Mutating a nanobody against a PadR domain

The starting design is a 123-residue nanobody that sits against a mostly helical surface of its target, a PadR N-terminal domain-containing transcription regulator from Thermoplasmatales. All structures and outcomes here are computed predictions, and real binding may differ.

Target sequence: MRNELILKGTINLLILTQISKKPMYGYAIEKEINSMINTPLPTGTIYTLLHNLENRNFIKFTVKKNNNGRISKIYEITPDGKKFLKFHLEPLNTVSMIIKYLISEIPKIT

Starting nanobody, numbered sequentially along the chain: QVQLVESGGGLAKPGGSLRLSCVATGTISSYILAGWYRQAPGKDRELVAEITSGGITFYADSVKGRFTISRDDAKNAVYLQMSDLKSEDTAVYYCNIFRPRGFLSIGGFKTYWGQGTRVTVSS

This is the structural model for those sequences.
Amino acid sequence: MRNELILKGTINLLILTQISKKPMYGYAIEKEINSMINTPLPTGTIYTLLHNLENRNFIKFTVKKNNNGRISKIYEITPDGKKFLKFHLEPLNTVSMIIKYLISEIPKIT
Amino acid sequence: QVQLVESGGGLAKPGGSLRLSCVATGTISSYILAGWYRQAPGKDRELVAEITSGGITFYADSVKGRFTISRDDAKNAVYLQMSDLKSEDTAVYYCNIFRPRGFLSIGGFKTYWGQGTRVTVSS
């Protein structure tokens, strides 16, 4: 639904924000995002979002081979990803103020 | 089609000042991130400053307090006022505009670069 599309857009920004602090493994990103939102995402959702962000060059990964031979991806933000975050600062601030107002007013509806 | 034309580069002495200008042609949305990047010989292109449509600014640590980015949407222009110039500021400076298709949308963004304007700081 359209609400779910808007939520995925905000989760993309959360992902970018987390990995902008430091490179992160996909499982660490998934754990952090699921911790930040109190609603469980369908299995595999974070990895689908990571794939889409990479296809748009907002993130990139380095492949690491661990001691047991398994392959892990470590993700980091690109300059275009940082631009995408910075672009959203004012629109997010405006939406945040609107959301705060709505949360305060909706319980008053009789 | 958007084209970016930089100007204002040139030769400066240490401690001097220059003002770079970037004028965009064509239709540009007011919801864009604009900025200046630079590339010194033998180095990667690096961020200098960025400015949002609402006027919030970001600066590289190396230029904070010395450079000021601004924009004039009526003139489709972005400026970089450079003060207290140092030899390490020597580079080709590039104007950049980043334009996503819409709010929260990762599809269909556009990136525009100018041809660059050379800044040389030497004794």
């Amino acid at each position: 639904m359209r609400n779910e599309l808007i939520l995925k857009g905000t989760i993309n920004l959360l992902i970018l924000t987390q990995i902008s602090k430091k490179p992160m493994y996909g499982y660490a990103i998934e754990k952090e995002i699921n911790s930040m939102i109190n609603t469980p995402l369908p299995t595999g959702t974070i990895y689908t979002l990571l794939h889409n962000l990479e296809n748009r060059n907002f993130i990139k990964f380095t492949v690491k081979k661990n001691n047991n031979g398994r392959i892990s991806k470590i993700y980091e933000i690109t300059p275009d990803g940082k631009k995408f975050l910075k672009f959203h600062l004012e629109p997010l601030n405006t939406v945040s103020m609107i959301i705060k107002y709505l949360i305060s007013e909706i319980p008053k509806i009789t | 089609q958007v084209q970016l034309v930089e100007s204002g580069g040139g030769l400066a002495k240490p401690g001097g000042s220059l003002r770079l200008s970037c004028v965009a042609t064509g239709t540009i949305s007011s919801y864009i991130l604009a900025g200046w990047y630079r590339q010194a010989p033998g180095k990667d292109r690096e961020l200098v400053a960025e400015i949002t449509s609402g006027g919030i600014t970001f600066y590289a640590d190396s230029v904070k307090g010395r450079f000021t980015i601004s924009r004039d949407d009526a003139k489709n222009a972005v400026y970089l006022q450079m003060s207290d110039l140092k030899s390490e500021d020597t580079a080709v400076y590039y104007c950049n505009i980043f334009r996503p298709r819409g709010f929260l949308s990762i599809g269909g963004f556009k990136t525009y670069w100018g041809q660059g304007t050379r800044v040389t700081v030497s004794s």

The binder's CDR3 supplies most of the hydrophobic contact. Its F103 lies on target H88, P91, L92 and V95, its L104 reaches target G9 and L13, and its I106 nestles among target N52, R56, F58 and F84. On the polar side, binder E50, T52 and N96 pair with target K86, E90 and K83, respectively.

1. Does F103W+I106L gain or lose affinity relative to the starting design? It is predicted to lose affinity, so the start is kept. Both original side chains lie against several target residues, whereas the variant cannot be placed reliably. A larger ring or different branching may fit poorly, even though both mutations remain hydrophobic.

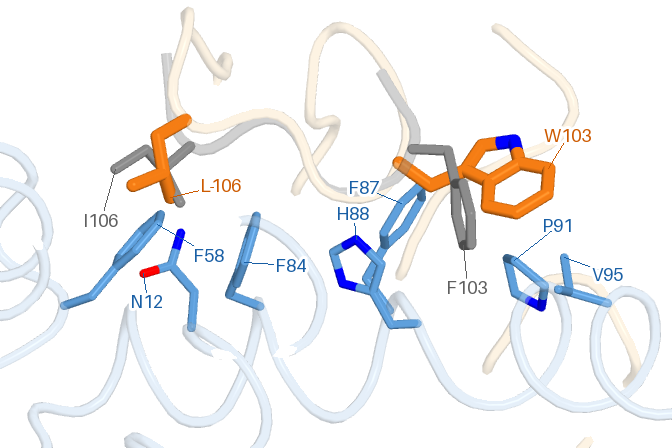
F103W+I106L near target F58, F84, H88 and P91, with old side chains gray, new ones orange and target residues blue. Each close-up shows one of several predicted models, with close polar atoms joined by dashes; the description keeps to bonds found in a majority of the models.

2. What effect does T111N have on affinity? Predicted affinity increases, making this the best design so far. Threonine only grazes target K83, while asparagine hydrogen bonds to both K83 and D80. Its amide reaches farther and offers both a donor and an acceptor, which probably suits these oppositely charged neighbours.

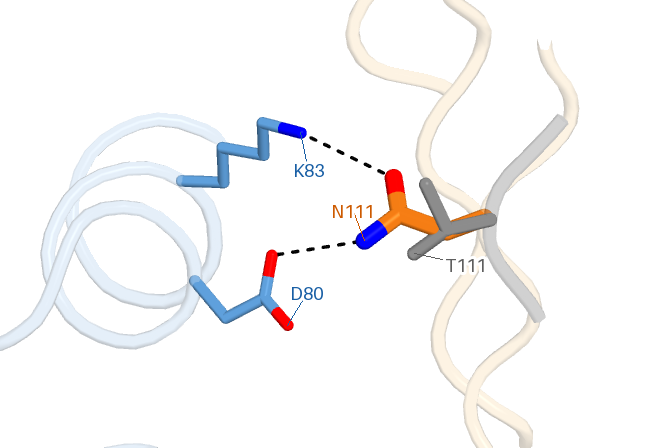
T111N beside target D80 and K83.

3. Should we expect Y31K+F109V to leave binding intact, or change it? The prediction is a change for the better, and both mutations carry forward. Lysine keeps tyrosine's contact with target F87. Valine largely gives up phenylalanine's contacts with target F58 and D80, while binder F98 picks up the latter. These contacts do not readily explain the gain.

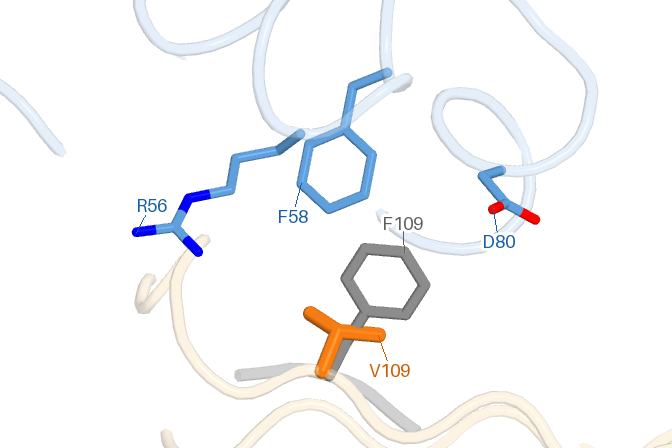
F109V near target R56, F58 and D80.

4. What would you expect from S53A? Expect roughly unchanged binding, and serine stays. Either side chain only brushes target E90, so the hydroxyl seems to contribute little. Binder K31 also loses contact with target F87, at no evident net cost.

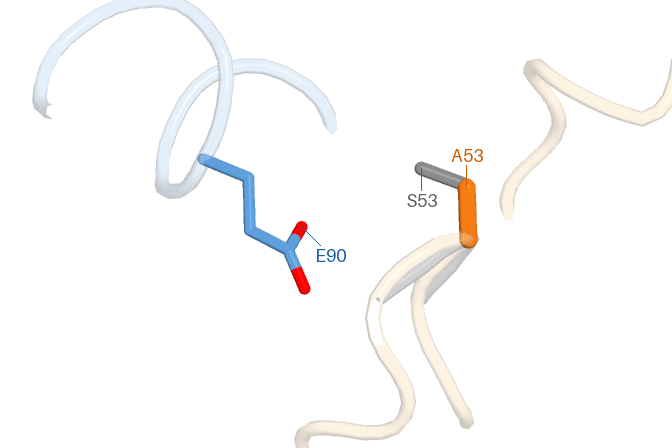
S53A beside target E90.

5. Is affinity gained or lost with S105D+G107D? It is gained in the prediction, and this becomes the best design so far. Binder position 105 hardly meets target F84 before or after. At 107, however, aspartate forms a salt bridge with target R56, which glycine scarcely reaches. That charge pair is the likely benefit, although this step does not isolate it.

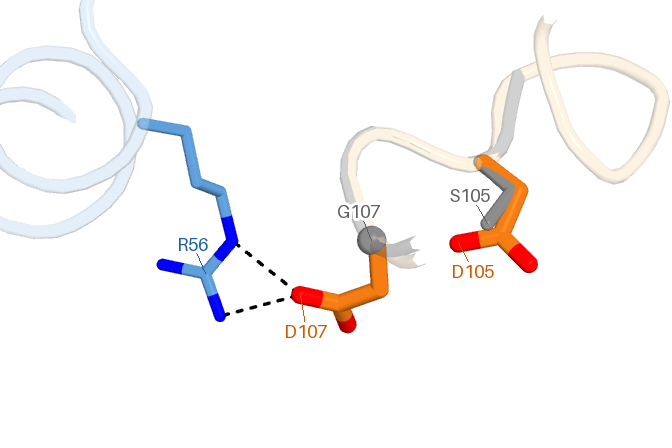
S105D+G107D with target R56.

6. How does N96I+L104Q affect affinity? Computed affinity falls sharply, and the pair is dropped. Binder N96 normally hydrogen bonds to target K83, and binder L104 rests against target I6, G9, L13 and H88. The variant has no dependable pose. Isoleucine cannot make that side-chain bond, and glutamine brings a polar group to a largely nonpolar patch, so either could be responsible.

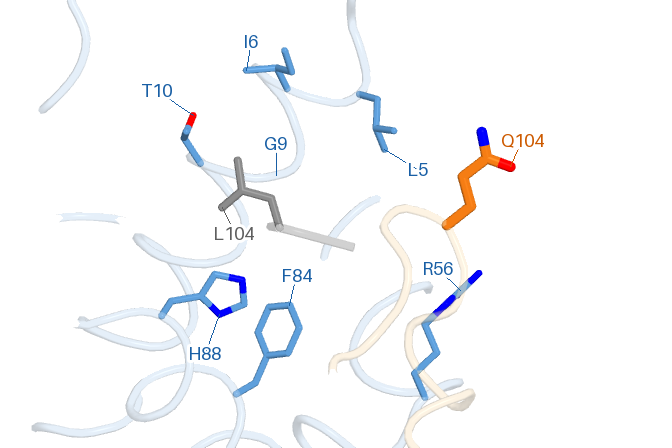
L104Q laid onto the earlier pose, near target I6, G9 and H88.

7. Will L33V+F58N preserve binding or alter it? Predicted binding becomes far worse, so neither mutation stays. Binder position 33 trades target K83 and K86 for F87, and binder position 58 nearly lets go of target K86. New hydrogen bonds appear elsewhere, but binder T52 loses its bond to target E90. Plausibly, the smaller residues cover the lysines' hydrocarbon stems less well.

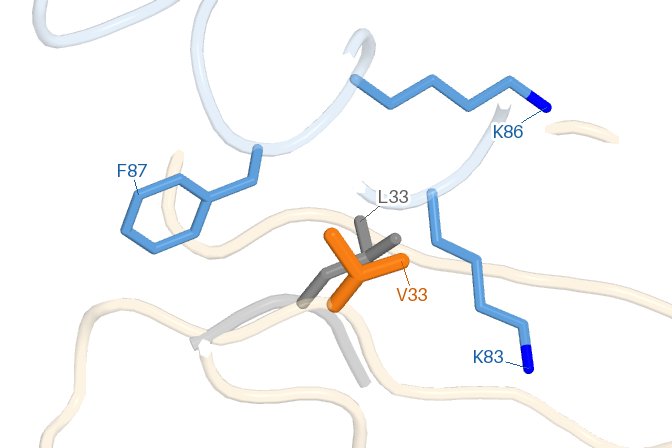
L33V near target K83, K86 and F87.

8. What should happen if we apply L33F+I106K? Expect much weaker binding, and the best design so far stands. No clear pose emerges for the variant. Phenylalanine may crowd the spot where leucine meets target K83 and K86. Lysine, meanwhile, puts a positive charge where isoleucine lies against target L53, F58, F84 and the positive R56.

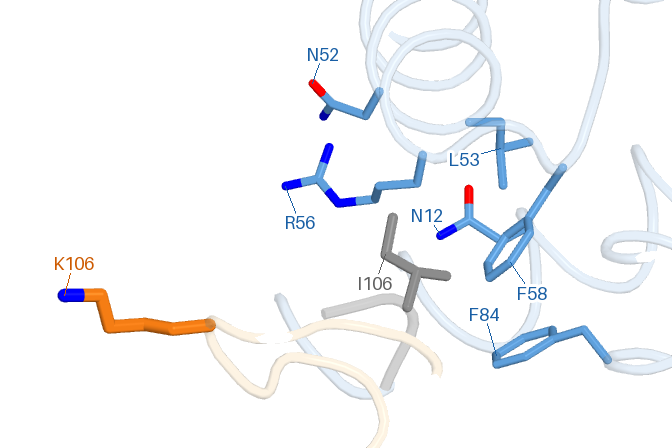
I106K laid onto the earlier pose, among target L53, R56, F58 and F84.

9. Does F103P+D107G raise or lower affinity? It lowers predicted affinity greatly and is set aside. Proline keeps only a glancing contact with target H88, where phenylalanine also covers P91, L92 and V95. Glycine gives up the salt bridge to target R56. Both losses probably matter, but their shares cannot be separated.

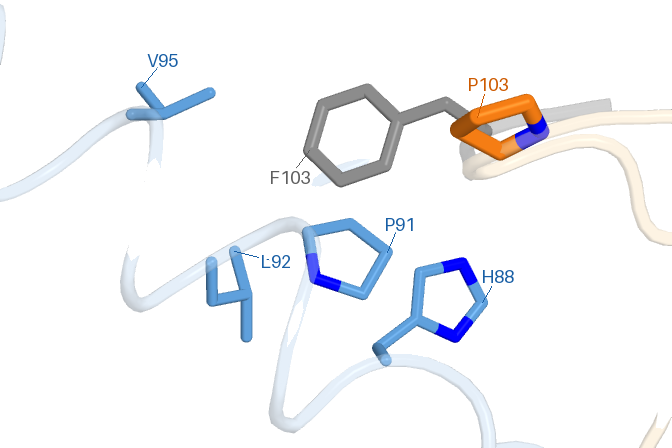
F103P beside target H88, P91, L92 and V95.

10. What does F98W+D107W do to affinity? Modelled affinity drops steeply, and neither mutation is retained. Binder W98 adds target F87 to its contacts. Binder W107 exchanges the salt bridge for a backbone hydrogen bond to target R56, and lies on target G9, L13 and H88. The pose shifts, and binder K31, E50 and P100 each lose packing, suggesting that the added bulk disrupts the existing fit.

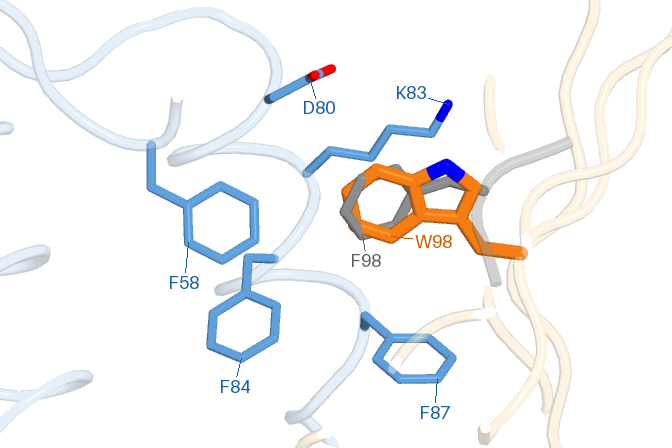
F98W near target D80, K83, F84 and F87.

11. Should binding hold steady or change with I32W+L104Y? It is predicted to change much for the worse, so the pair is discarded. Binder position 32 only skims target F87 either way. Tyrosine at 104 meets target K8 and G9 and bonds to the backbone of L5, but loses the hydrogen bond to target H88. Binder F103 also leaves target P91, L92 and V95, as though the larger neighbour rearranges the loop.

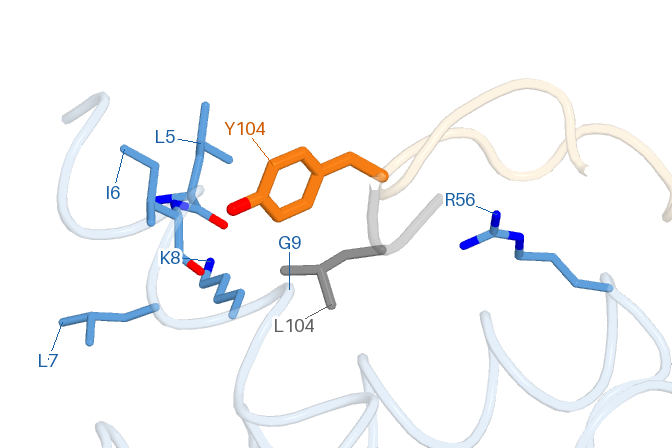
L104Y near target L5, K8 and G9, with the old binder laid onto the new pose.

12. What would you anticipate from I56V+N111R? Far weaker binding is predicted, and we keep the best design so far. The variant's placement is uncertain, so we can only infer why. Valine may fall short of target L89, which isoleucine touches. Arginine could in principle pair with target D80, but may be too long to replace asparagine's hydrogen bond there.

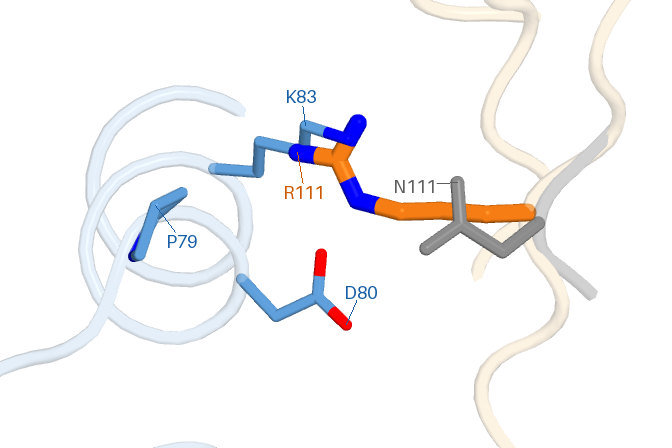
N111R laid onto the earlier pose, beside target P79, D80 and K83.

13. Do we gain or lose affinity with L104I+N111R? We lose a great deal in the prediction, and neither mutation is adopted. Again no reliable pose is found. Isoleucine branches closer to the backbone than leucine and may fit less well against target G9 and L13. Yet N111R is shared with the previous step and could account for the loss itself.

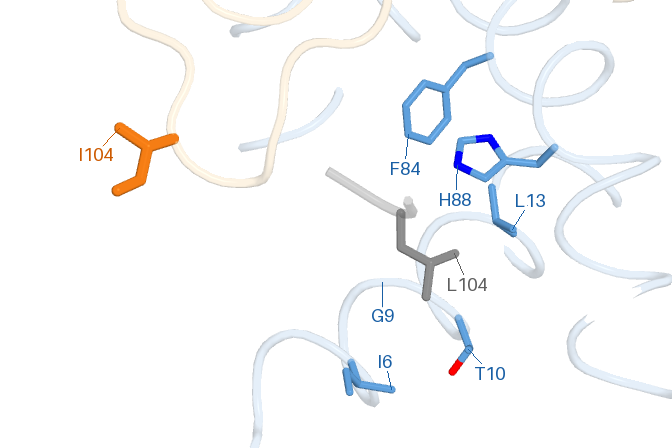
L104I laid onto the earlier pose, near target I6, G9, L13 and H88.

14. How does affinity respond to F103G+L104M? Computed affinity decreases heavily, so the pair is left behind. Glycine makes a backbone hydrogen bond to target H88 but has no ring to cover P91, L92 and V95. Methionine keeps much of leucine's packing, though it loses target I6 and the bond to H88. The missing ring is a plausible cause, but is not tested alone.

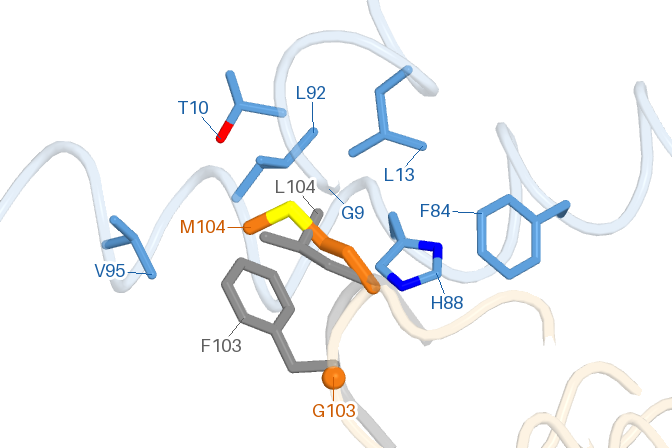
F103G+L104M near target G9, L13, H88, L92 and V95.

15. Would K31V+L33D leave binding as it is? No, predicted binding is much worse, and the best design so far remains. Binder K31 ordinarily touches target F87, and binder L33 rests on target K83 and K86, but the variant settles into no trustworthy pose. Aspartate might look attractive near lysines, yet leucine's nonpolar contact with their stems may be worth more.

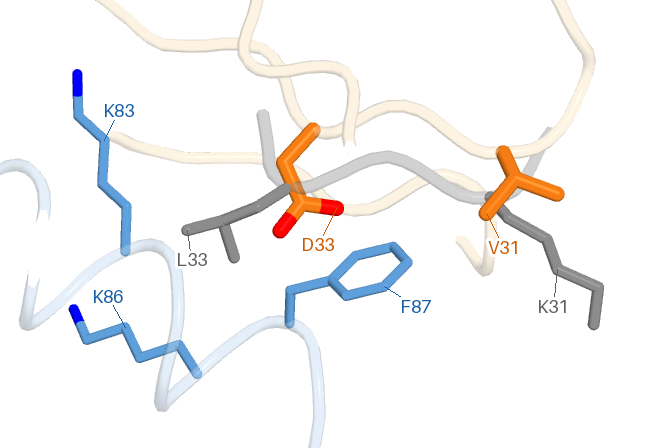
K31V+L33D beside target K83, K86 and F87.

16. What do you expect of F103Y+L104Y? Expect far weaker binding, so neither mutation carries forward. The original residues cover the patch around target H88, whereas neither tyrosine holds a lasting contact. Binder I106 also loses target N52, R56 and F58. The added hydroxyls and bulk probably keep the loop from seating.

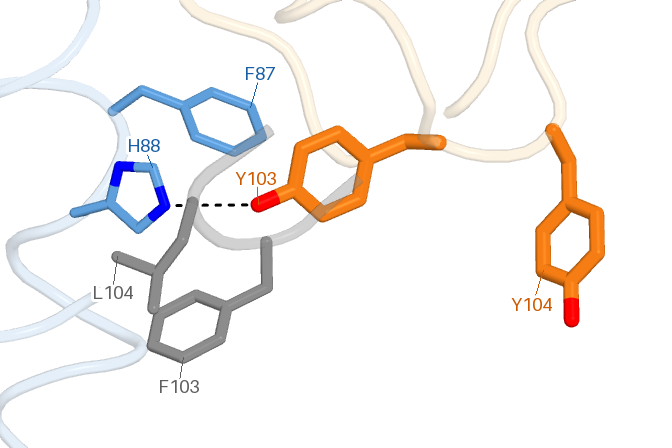
F103Y+L104Y near target F87 and H88, with the old binder laid onto the new pose.

The best design overall comes from step 5 and carries Y31K+S105D+G107D+F109V+T111N. It is predicted to bind far better than the start, with moderate confidence in the modelled interface.

Final sequence: QVQLVESGGGLAKPGGSLRLSCVATGTISSKILAGWYRQAPGKDRELVAEITSGGITFYADSVKGRFTISRDDAKNAVYLQMSDLKSEDTAVYYCNIFRPRGFLDIDGVKNYWGQGTRVTVSS

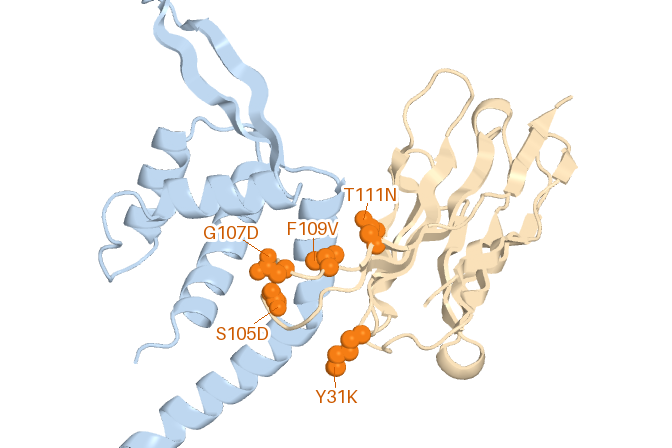
The final complex, with the target pale blue, the binder pale orange and side chains that differ from the start as orange spheres.

What, then, does this target want? The predictions favor a closely fitted hydrophobic CDR3: phenylalanine at 103 over target H88, P91, L92 and V95, leucine at 104 against target G9 and L13, and isoleucine at 106 beside target F58 and F84. They also favor keeping binder L33, F58 and F98 along the stretch bearing target K83 and K86.

Around that core, they favor polar partners of suitable reach: binder D107 for target R56 and binder N111 for target D80, alongside the binder's original E50, T52 and N96. They argue against enlarging or shrinking the core side chains, adding charge or polarity to them, or placing arginine at 111. Because those cautions come from paired mutations, each is less certain for any single position.